Substitutions in a minibinder against an ASCH domain-containing protein

The surface that the binder covers combines exposed methionine, leucine and aromatic side chains with a rim rich in lysine and arginine. It belongs to an ASCH domain-containing protein from Pirellulales, possibly shown here as a single domain. All structures and binding effects below are computed predictions, not experimental findings.

Target sequence: MLLFKKKFLPAIRSGEKTQTIRLWKWRMMRPGQRSYIPGAGYVAILQVEPVALAALTDADAIPDGFATADALRHELSTIYGDKLAAGYQAFRVVFRVTGEAK

Starting binder, 90 residues: NRELRRIRRYMNAIEKILDLMRRGPEASIGRAAEALKIFENDDFLRQFYERFRRFARSGFSKDDRKEFIEELEELLEELKEFMEEEEEEQ

Structure prediction before any mutation:
């Protein structure tokens, strides 16, 4: 189960949003898994890779549903706050809606 | 709603697990492990169950327990925020 803010669910359901950046102490997912998104259905996990937030580009932000890397970094700062300073590792999670509903 | 009922069950289980882990280290570990089985079949949350078992096999240091409690607290906050947003849209 992956949780998203309600504002992102329409873009996930439409296939416009295919990426999320997660801060974890532990790798929580692997490529090849399925995950359930409450309010959006099942997704296939295609990639899980470490990223440096400072190195994200505007092109990286588009699949996440943001127009720019700065907008994406601002949203992550809002969500994760102190975790960015606490040495959590950022993971780029790429996913695709499978069309399977519960 | 079945999704919301499942999320509430997860939240209730996390609160019980946190209570067990904060009260006493040794007597509570076995009960916490049993309660964490609620996550064993979840595609994401099973990592909490699997990580706990690894920590328990390696002796489960005080630092590991504190870190695990903190991660469960973060998960509980995520679930609460999700439920609050769901209620506001209803």
């Amino acid at each position: 189960m992956l949780l998203f803010k309600k504002k992102f669910l329409p873009a996930i359901r439409s296939g416009e949003k295919t990426q999320t950046i997660r801060l974890w102490k532990w790798r929580m997912m692997r490529p090849g898994q399925r995950s359930y998104i409450p309010g959006a259905g099942y997704v296939a996990i295609l990639q899980v890779e470490p990223v440096a937030l400072a190195a994200l580009t505007d092109a990286d932000a588009i699949p996440d549903g943001f127009a720019t890397a700065d907008a994406l970094r601002h949203e992550l700062s809002t969500i994760y706050g102190d975790k960015l300073a606490a040495g959590y590792q950022a993971f780029r999670v790429v996913f695709r809606v499978t069309g399977e509903a519960k | 709603n079945r999704e919301l009922r499942r999320i509430r069950r997860y939240m209730n289980a996390i609160e019980k697990i946190l209570d067990l882990m904060r009260r006493g280290p040794e007597a509570s570990i076995g009960r916490a492990a049993e309660a964490l089985k609620i996550f064993e079949n979840d595609d994401f949350l099973r990592q909490f169950y699997e990580r706990f078992r690894r920590f328990a096999r390696s002796g489960f240091s005080k630092d590991d327990r504190k870190e695990f409690i903190e991660e469960l607290e973060e998960l509980l906050e995520e679930l609460k925020e999700f439920m609050e947003e769901e209620e506001e849209e209803q």

At the start, the binder's first helix meets target Met1, Tyr36 and Pro38, and a binder loop lies against target Arg34 and Ser35. The third helix packs around target Trp26 and Met28, while the fourth passes target Leu3, Lys6 and Lys83. Each variant carries binder substitutions and is compared with its parent, the best design up to that point.

1. Adding the substitution glutamate 70 to aspartate should make binding no different. Neither side chain keeps a steady contact with the target, so shortening it while retaining the charge probably changes little. The starting design remains the parent.

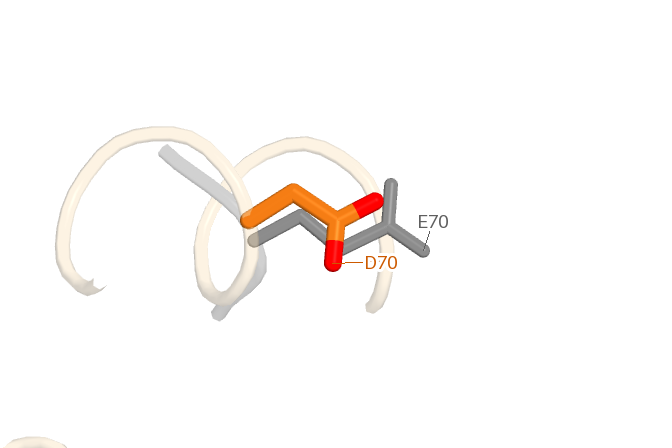
Glutamate 70 to aspartate, with the old side chain gray and the new one orange; target residues, blue in the close-ups, are too distant to appear here. In every panel, a dashed line is a polar contact in that particular model; only those that persist from model to model count as bonds in the text.

2. What asparagine 41 to glycine and glutamate 71 to methionine do to predicted binding is strengthen it. Position 41 has no steady target contact before or after. Glu71 packs on target Trp26 and hydrogen-bonds to Tyr88; Met71 gives up that bond and packs on Lys25 as well as Trp26. A flexible nonpolar chain plausibly suits this spot, although the glycine may also contribute. This variant becomes the parent.

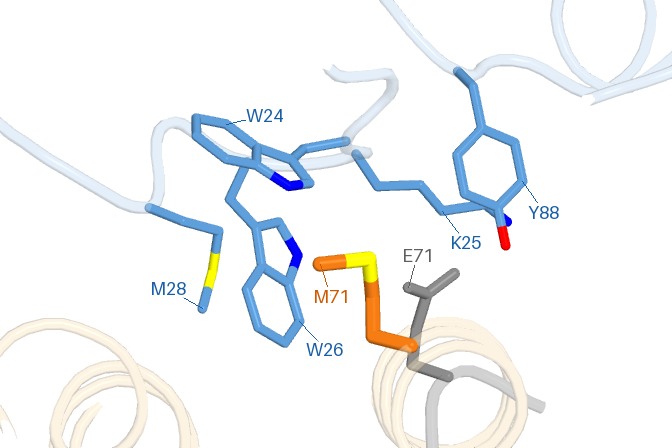
Glutamate 71 to methionine, with target Trp24, Lys25, Trp26, Met28 and Tyr88.

3. After leucine 45 to alanine and leucine 79 to methionine, the binder is predicted to hold the target more loosely than the parent does. Position 45 loses a marginal contact with target Met1, while position 79 still packs on target Leu3. The binder shifts, and its third helix loses packing on target Trp24, Trp26 and Met28. Either substitution could be responsible, and neither is kept.

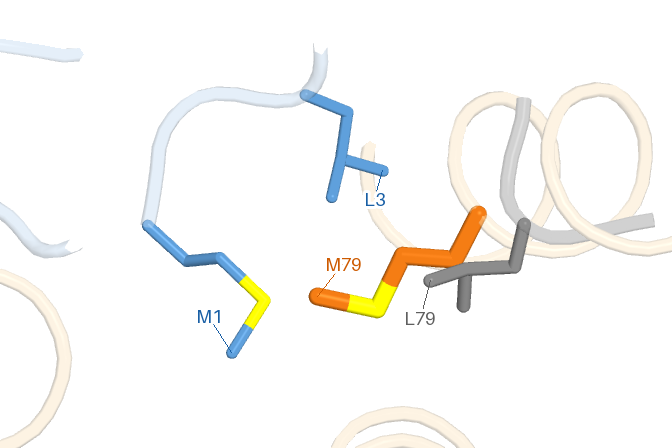
Leucine 79 to methionine, with target Met1 and Leu3.

4. In the aspartate 43 to valine variant, modelled recognition of the target is improved over the parent. Asp43 hydrogen-bonds to the backbone of target Arg34, whereas Val43 packs on Gln33 and Ser35 of the same strand. A small branched side chain may fit here better than a carboxylate, which is costly to strip of water. This variant is the new parent.

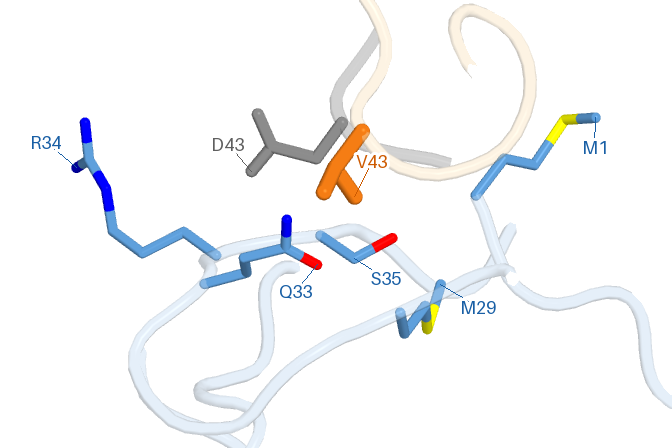
Aspartate 43 to valine, with target Met1, Met29, Gln33, Arg34 and Ser35.

5. What phenylalanine 48 to leucine produces is much weaker predicted binding. The ring packs on target Trp26 and Met28, but leucine only grazes Met28. Binder Glu67 and Phe68 also lose contacts with Trp26, suggesting that the ring supports a whole cluster around this tryptophan. Phe48 stays.

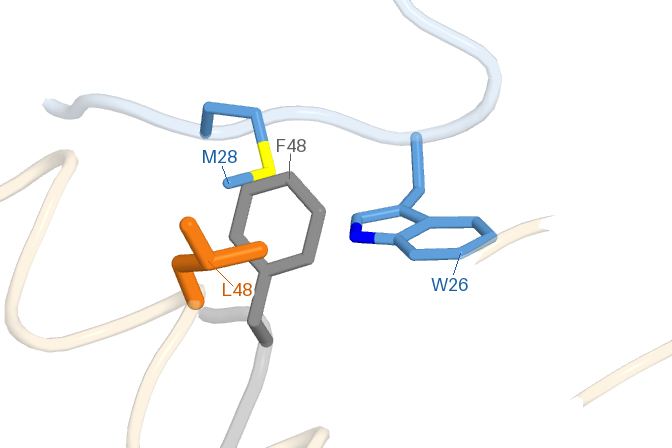
Phenylalanine 48 to leucine, with target Trp26 and Met28.

6. Together, valine 43 to aspartate and glutamate 81 to arginine are expected to weaken the complex greatly. Asp43 rests on target Arg34 instead of Gln33 and Ser35, and Arg81 brushes target Ile79 where glutamate has no steady contact. Given variant 4, loss of the valine is the likelier cause, though the pair does not isolate it. Both are discarded.

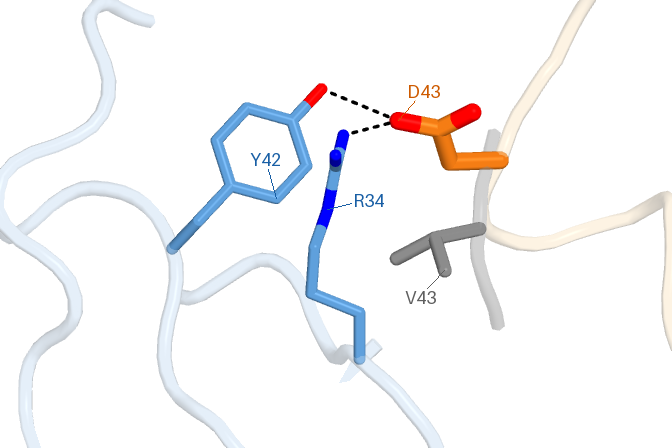
Valine 43 to aspartate, with target Arg34 and Tyr42 and the parent laid onto the new pose.

7. Introducing glutamate 74 to aspartate should make no appreciable difference to binding. The shorter acid gives up packing on target Lys83 and Tyr88 but retains the salt bridge to the former and the hydrogen bond to the latter. These polar contacts appear to tolerate either length. The parent is unchanged.

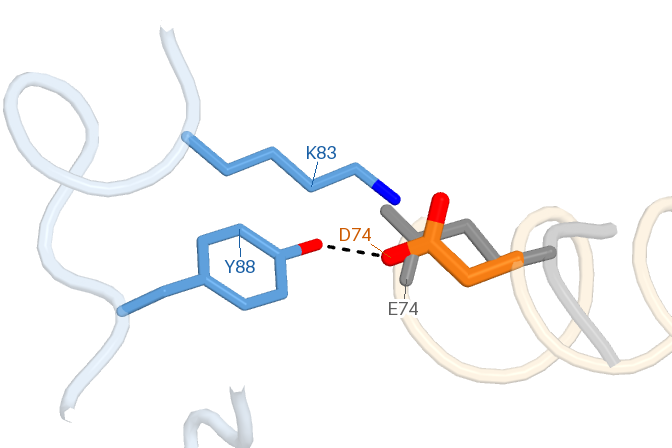
Glutamate 74 to aspartate, with target Lys83 and Tyr88.

8. The joint effect of glutamate 70 to aspartate, glutamate 74 to aspartate and phenylalanine 82 to tryptophan is to strengthen predicted binding. Position 70 gains packing and a salt bridge with target Lys25, and Asp74 keeps the polar contacts with target Lys83 and Tyr88. Trp82 covers target Leu3 and Pro38 as phenylalanine does, but with a larger ring. Each aspartate is neutral alone in an earlier variant, so the gain may come from the tryptophan or from the combination. All three pass into the new parent.

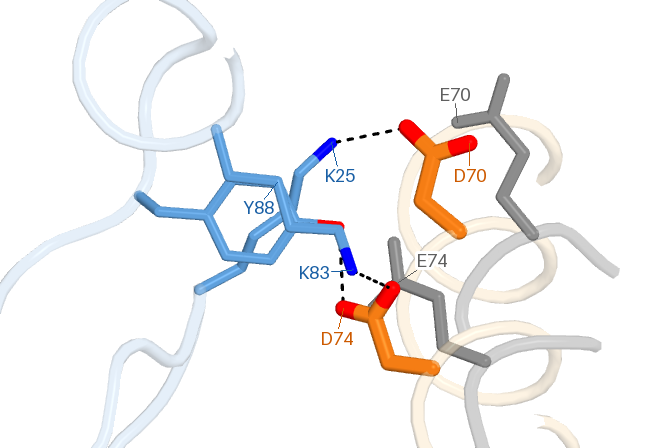
Glutamate 70 to aspartate and glutamate 74 to aspartate, with target Lys25, Lys83 and Tyr88.

9. After glutamate 3 to asparagine, glutamate 40 to arginine and phenylalanine 48 to leucine, the modelled hold on the target is far looser than the parent's. Asn3 loses the glutamate's contacts with target Tyr36 and Pro38 and merely skims Lys6. Position 40 has no steady contact either way. Leu48 meets target Met1 instead of Trp26 and Met28, which echoes the loss in variant 5, though the other substitutions may add to it. None is retained.

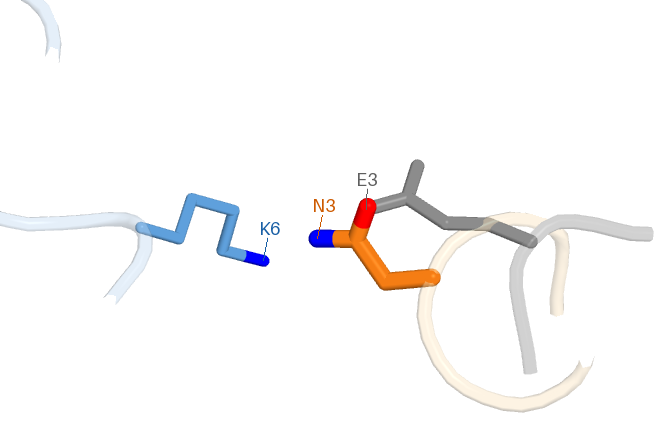
Glutamate 3 to asparagine, with target Lys6 and the parent laid onto the new pose.

10. In the valine 43 to aspartate variant, predicted recognition is far poorer than in the parent. Packing on target Gln33 and Ser35 gives way to a glancing contact with Arg34, and neighboring binder Phe44 loses target Leu2 and Trp24. The valine, which is kept, thus appears to help seat the start of the third helix.

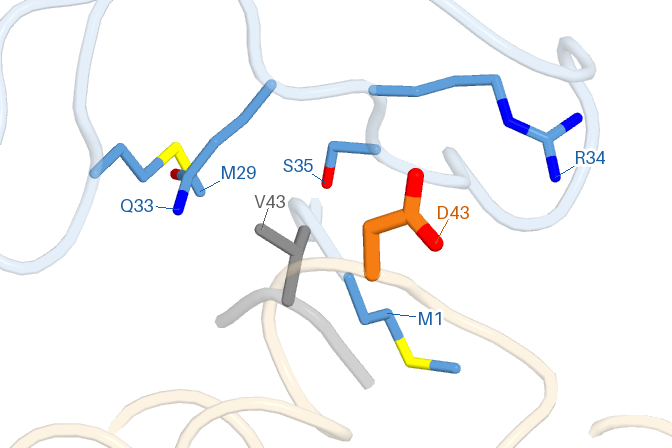
Valine 43 to aspartate, with target Met1, Met29, Gln33, Arg34 and Ser35.

11. What glutamate 67 to lysine produces is much weaker binding in the model. Glu67 packs on target Lys25 and Trp26 and hydrogen-bonds to the tryptophan; lysine keeps only the packing on Trp26. The lost bond and a positive charge near Lys25 probably both count against it. Glu67 remains.

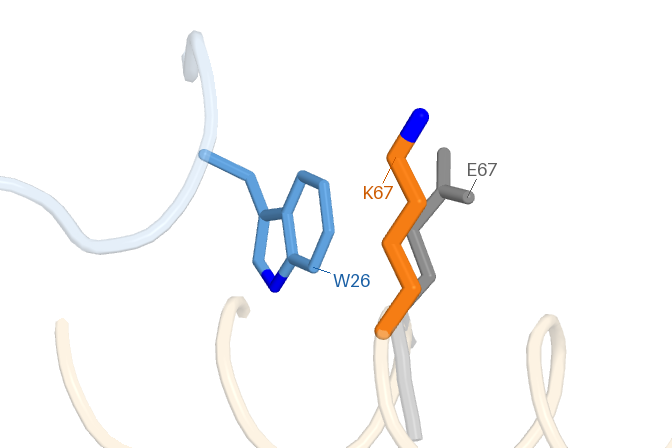
Glutamate 67 to lysine, with target Trp26 and the parent laid onto the new pose.

12. Combining glutamate 67 to lysine with glutamate 81 to arginine is expected to weaken the complex. Lys67 again only packs on target Trp26. Position 81 trades a faint contact with target Lys5 for packing on Ile79, placing its positive charge near Lys83. The binder shifts, and Phe44 leaves target Leu2 and Trp24. The contacts do not explain why the penalty is milder than for Lys67 alone. The parent stands.

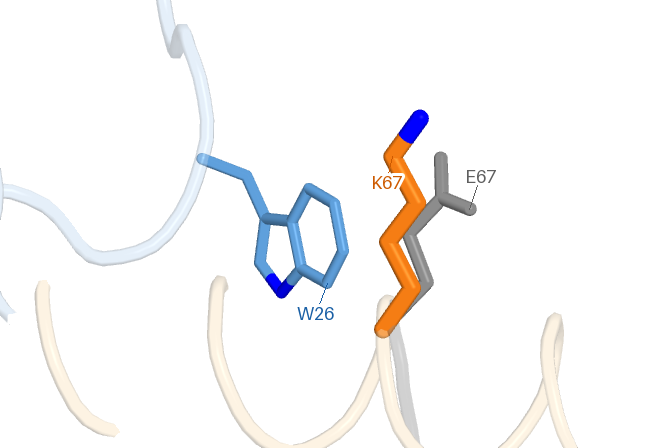
Glutamate 67 to lysine, with target Trp26 and the parent superposed on the new pose.

13. Adding glutamate 3 to asparagine, phenylalanine 44 to serine and glutamate 81 to arginine should make binding much weaker. The variant has no reliably predicted placement, so its contacts cannot be read. In the parent, Phe44 packs among target Leu2, Trp24, Met28 and Met29, a space that serine could hardly fill, but losing Glu3 from target Tyr36 may matter too. The set is dropped.

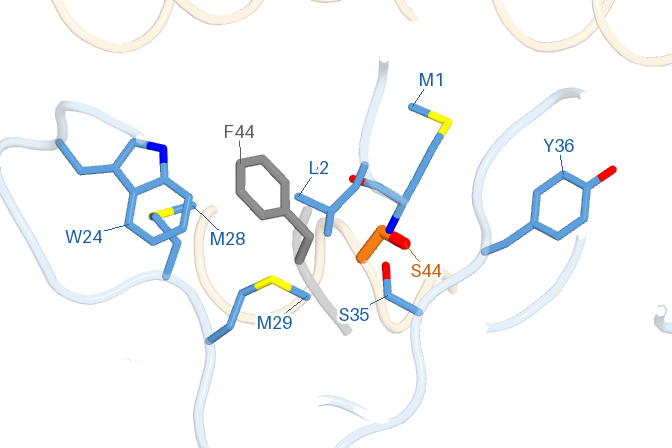
Phenylalanine 44 to serine, laid onto the parent's pose, with target residues including Leu2, Trp24, Met28 and Met29.

14. What isoleucine 7 to valine and glutamate 67 to lysine do to predicted binding is weaken it. Ile7 lightly touches target Met1 and Pro38, and valine reaches only Met1. Lys67 once more lacks the hydrogen bond to target Trp26, and the binder moves much as in variant 12. The lysine probably accounts for the loss, and neither substitution is carried forward.

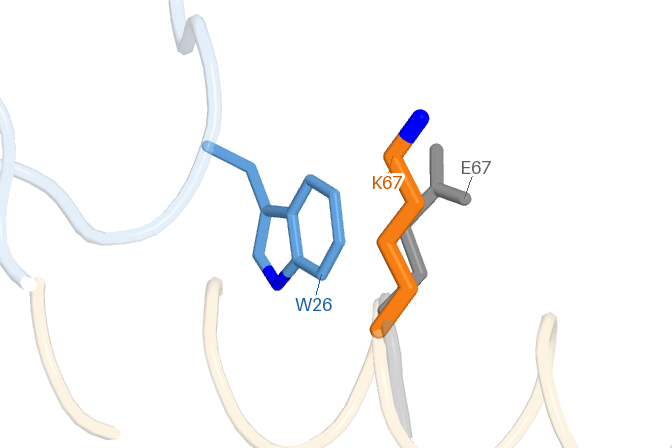
Glutamate 67 to lysine, with target Trp26 and the parent overlaid on the new pose.

15. After tyrosine 10 to phenylalanine, the binder is predicted to hold on far more loosely than the parent. Both rings pack on target Met1, so the direct contacts do not explain the size of the effect. Binder residues 42 to 44 lose packing on target Met1, Ser35 and Leu2, hinting that the hydroxyl helps position that segment. Tyr10 stays.

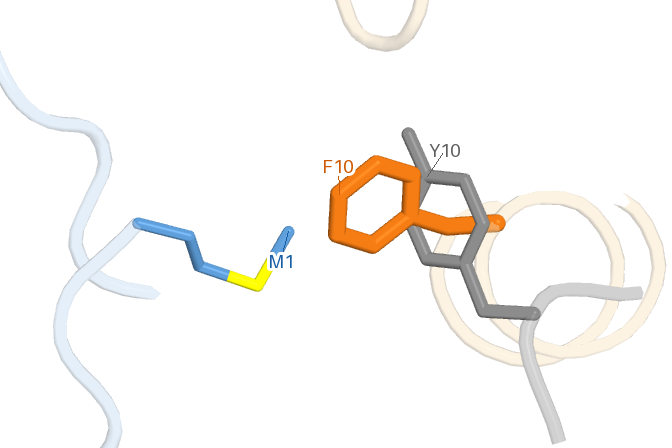
Tyrosine 10 to phenylalanine, with target Met1.

16. With isoleucine 7 to valine, glutamine 47 to aspartate and glutamate 85 to tyrosine, modelled recognition is far poorer than in the parent. Val7 only grazes target Met1. Position 47 exchanges packing on target Met28 for a salt bridge with Arg30, and Tyr85 keeps target Lys5 but loses Lys6. The binder shifts and its Asp42 leaves Met1. The new salt bridge evidently does not compensate, and all three are set aside.

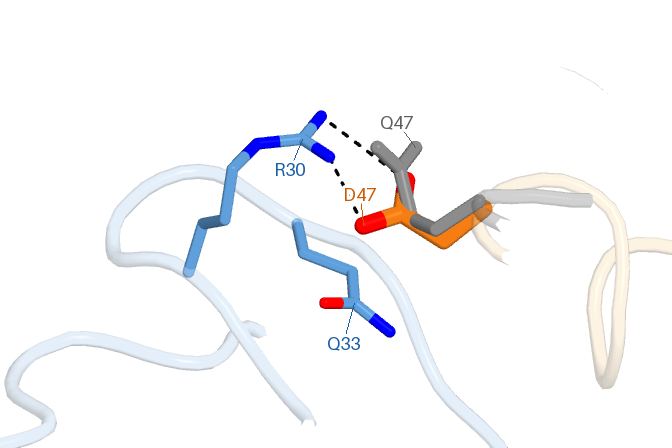
Glutamine 47 to aspartate, with target Arg30 and Gln33 and the parent laid onto the new pose.

17. Phenylalanine 44 to leucine together with arginine 51 to alanine produces much weaker predicted binding. Leu44 meets target Met1 and Tyr36 instead of the phenylalanine's hydrophobic site. Ala51 still packs on target Trp26 and adds Met28, but binder Phe48 loses Trp26. The smaller side chains may let the helix settle differently, though their effects cannot be separated. Neither is kept.

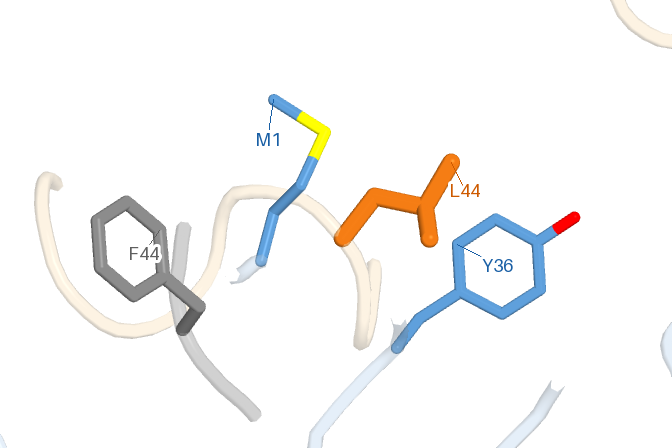
Phenylalanine 44 to leucine, with target Met1 and Tyr36 and the parent laid onto the new pose.

18. Glutamate 81 to arginine alone is expected to leave the complex about as stable as before. One marginal contact, with target Lys5, is exchanged for another, with target Ile79. This peripheral position tolerates charge reversal, suggesting that the accompanying substitutions drive the losses in variants 6, 12 and 13. The parent is retained.

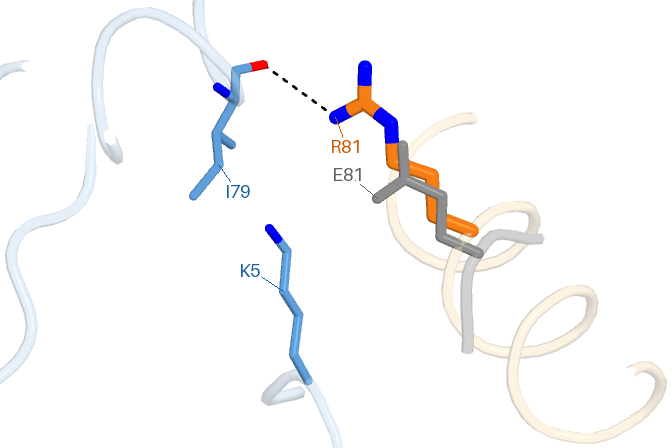
Glutamate 81 to arginine, with target Lys5 and Ile79.

19. Adding valine 43 to aspartate, phenylalanine 44 to serine and glutamine 47 to lysine should make binding much weaker. Asp43 forms a salt bridge with target Arg34, Ser44 hydrogen-bonds to Ser35 and the Met1 backbone, and Lys47 adds a bond to the Met28 backbone. However, Phe44's hydrophobic packing is gone, and in the shifted complex binder Phe48 and Arg51 leave target Trp26. The polar contacts appear a poor substitute, and the variant is not kept.

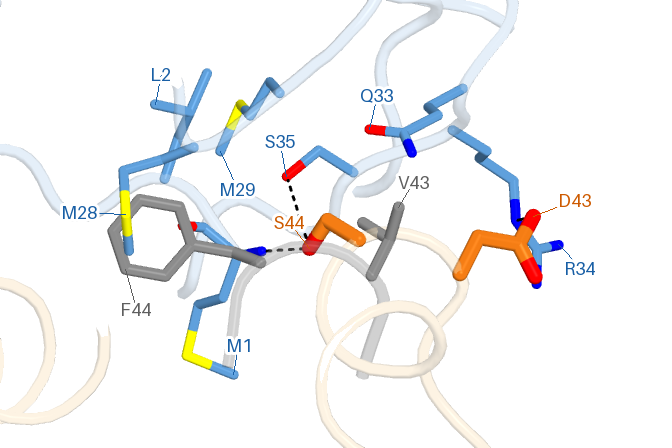
Valine 43 to aspartate and phenylalanine 44 to serine, with target residues including Met1, Leu2, Met28, Arg34 and Ser35.

The best design overall is variant 8, which carries Gly41, Val43, Asp70, Met71, Asp74 and Trp82. Its interface is modelled with confidence, and it is predicted to bind far better than the starting design.

Final sequence: NRELRRIRRYMNAIEKILDLMRRGPEASIGRAAEALKIFEGDVFLRQFYERFRRFARSGFSKDDRKEFIDMLEDLLEELKEWMEEEEEEQ

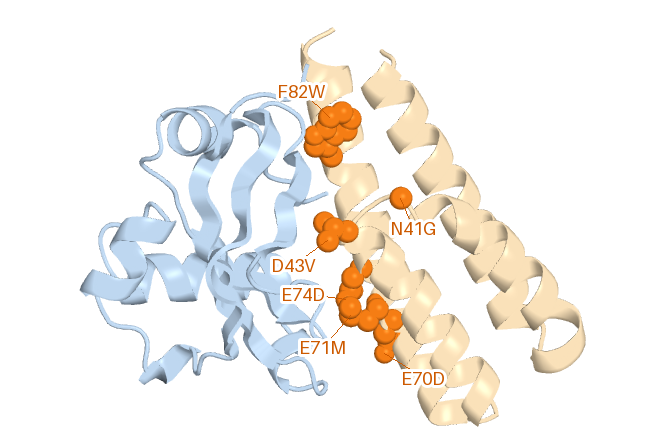
The final complex, with the target pale blue, the binder pale orange and side chains that differ from the start as orange spheres.

For this target, the predictions favor a nonpolar center: binder Phe44, Phe48 and Met71 around target Trp24, Trp26 and Met28, with Val43 against Gln33 and Ser35. Nearby, they favor binder Tyr10 on target Met1, and the best design places Trp82 over target Leu3 and Pro38. Single substitutions support Tyr10, Val43 and Phe48, whereas the evidence for Phe44, Met71 and Trp82 comes only from combinations.

At the basic rim, the favored design presents acids: binder Glu67 and Asp70 by target Lys25, Asp74 by Lys83, Glu78 by Arg22, and Glu85, Glu86 and Glu89 by Lys6. Either acid serves at positions 70 and 74, and position 81 accepts either charge. The predictions argue against aspartate at 43, lysine at 67, removing the hydroxyl at 10, shrinking the central aromatic rings, and trading hydrophobic packing for extra salt bridges or hydrogen bonds.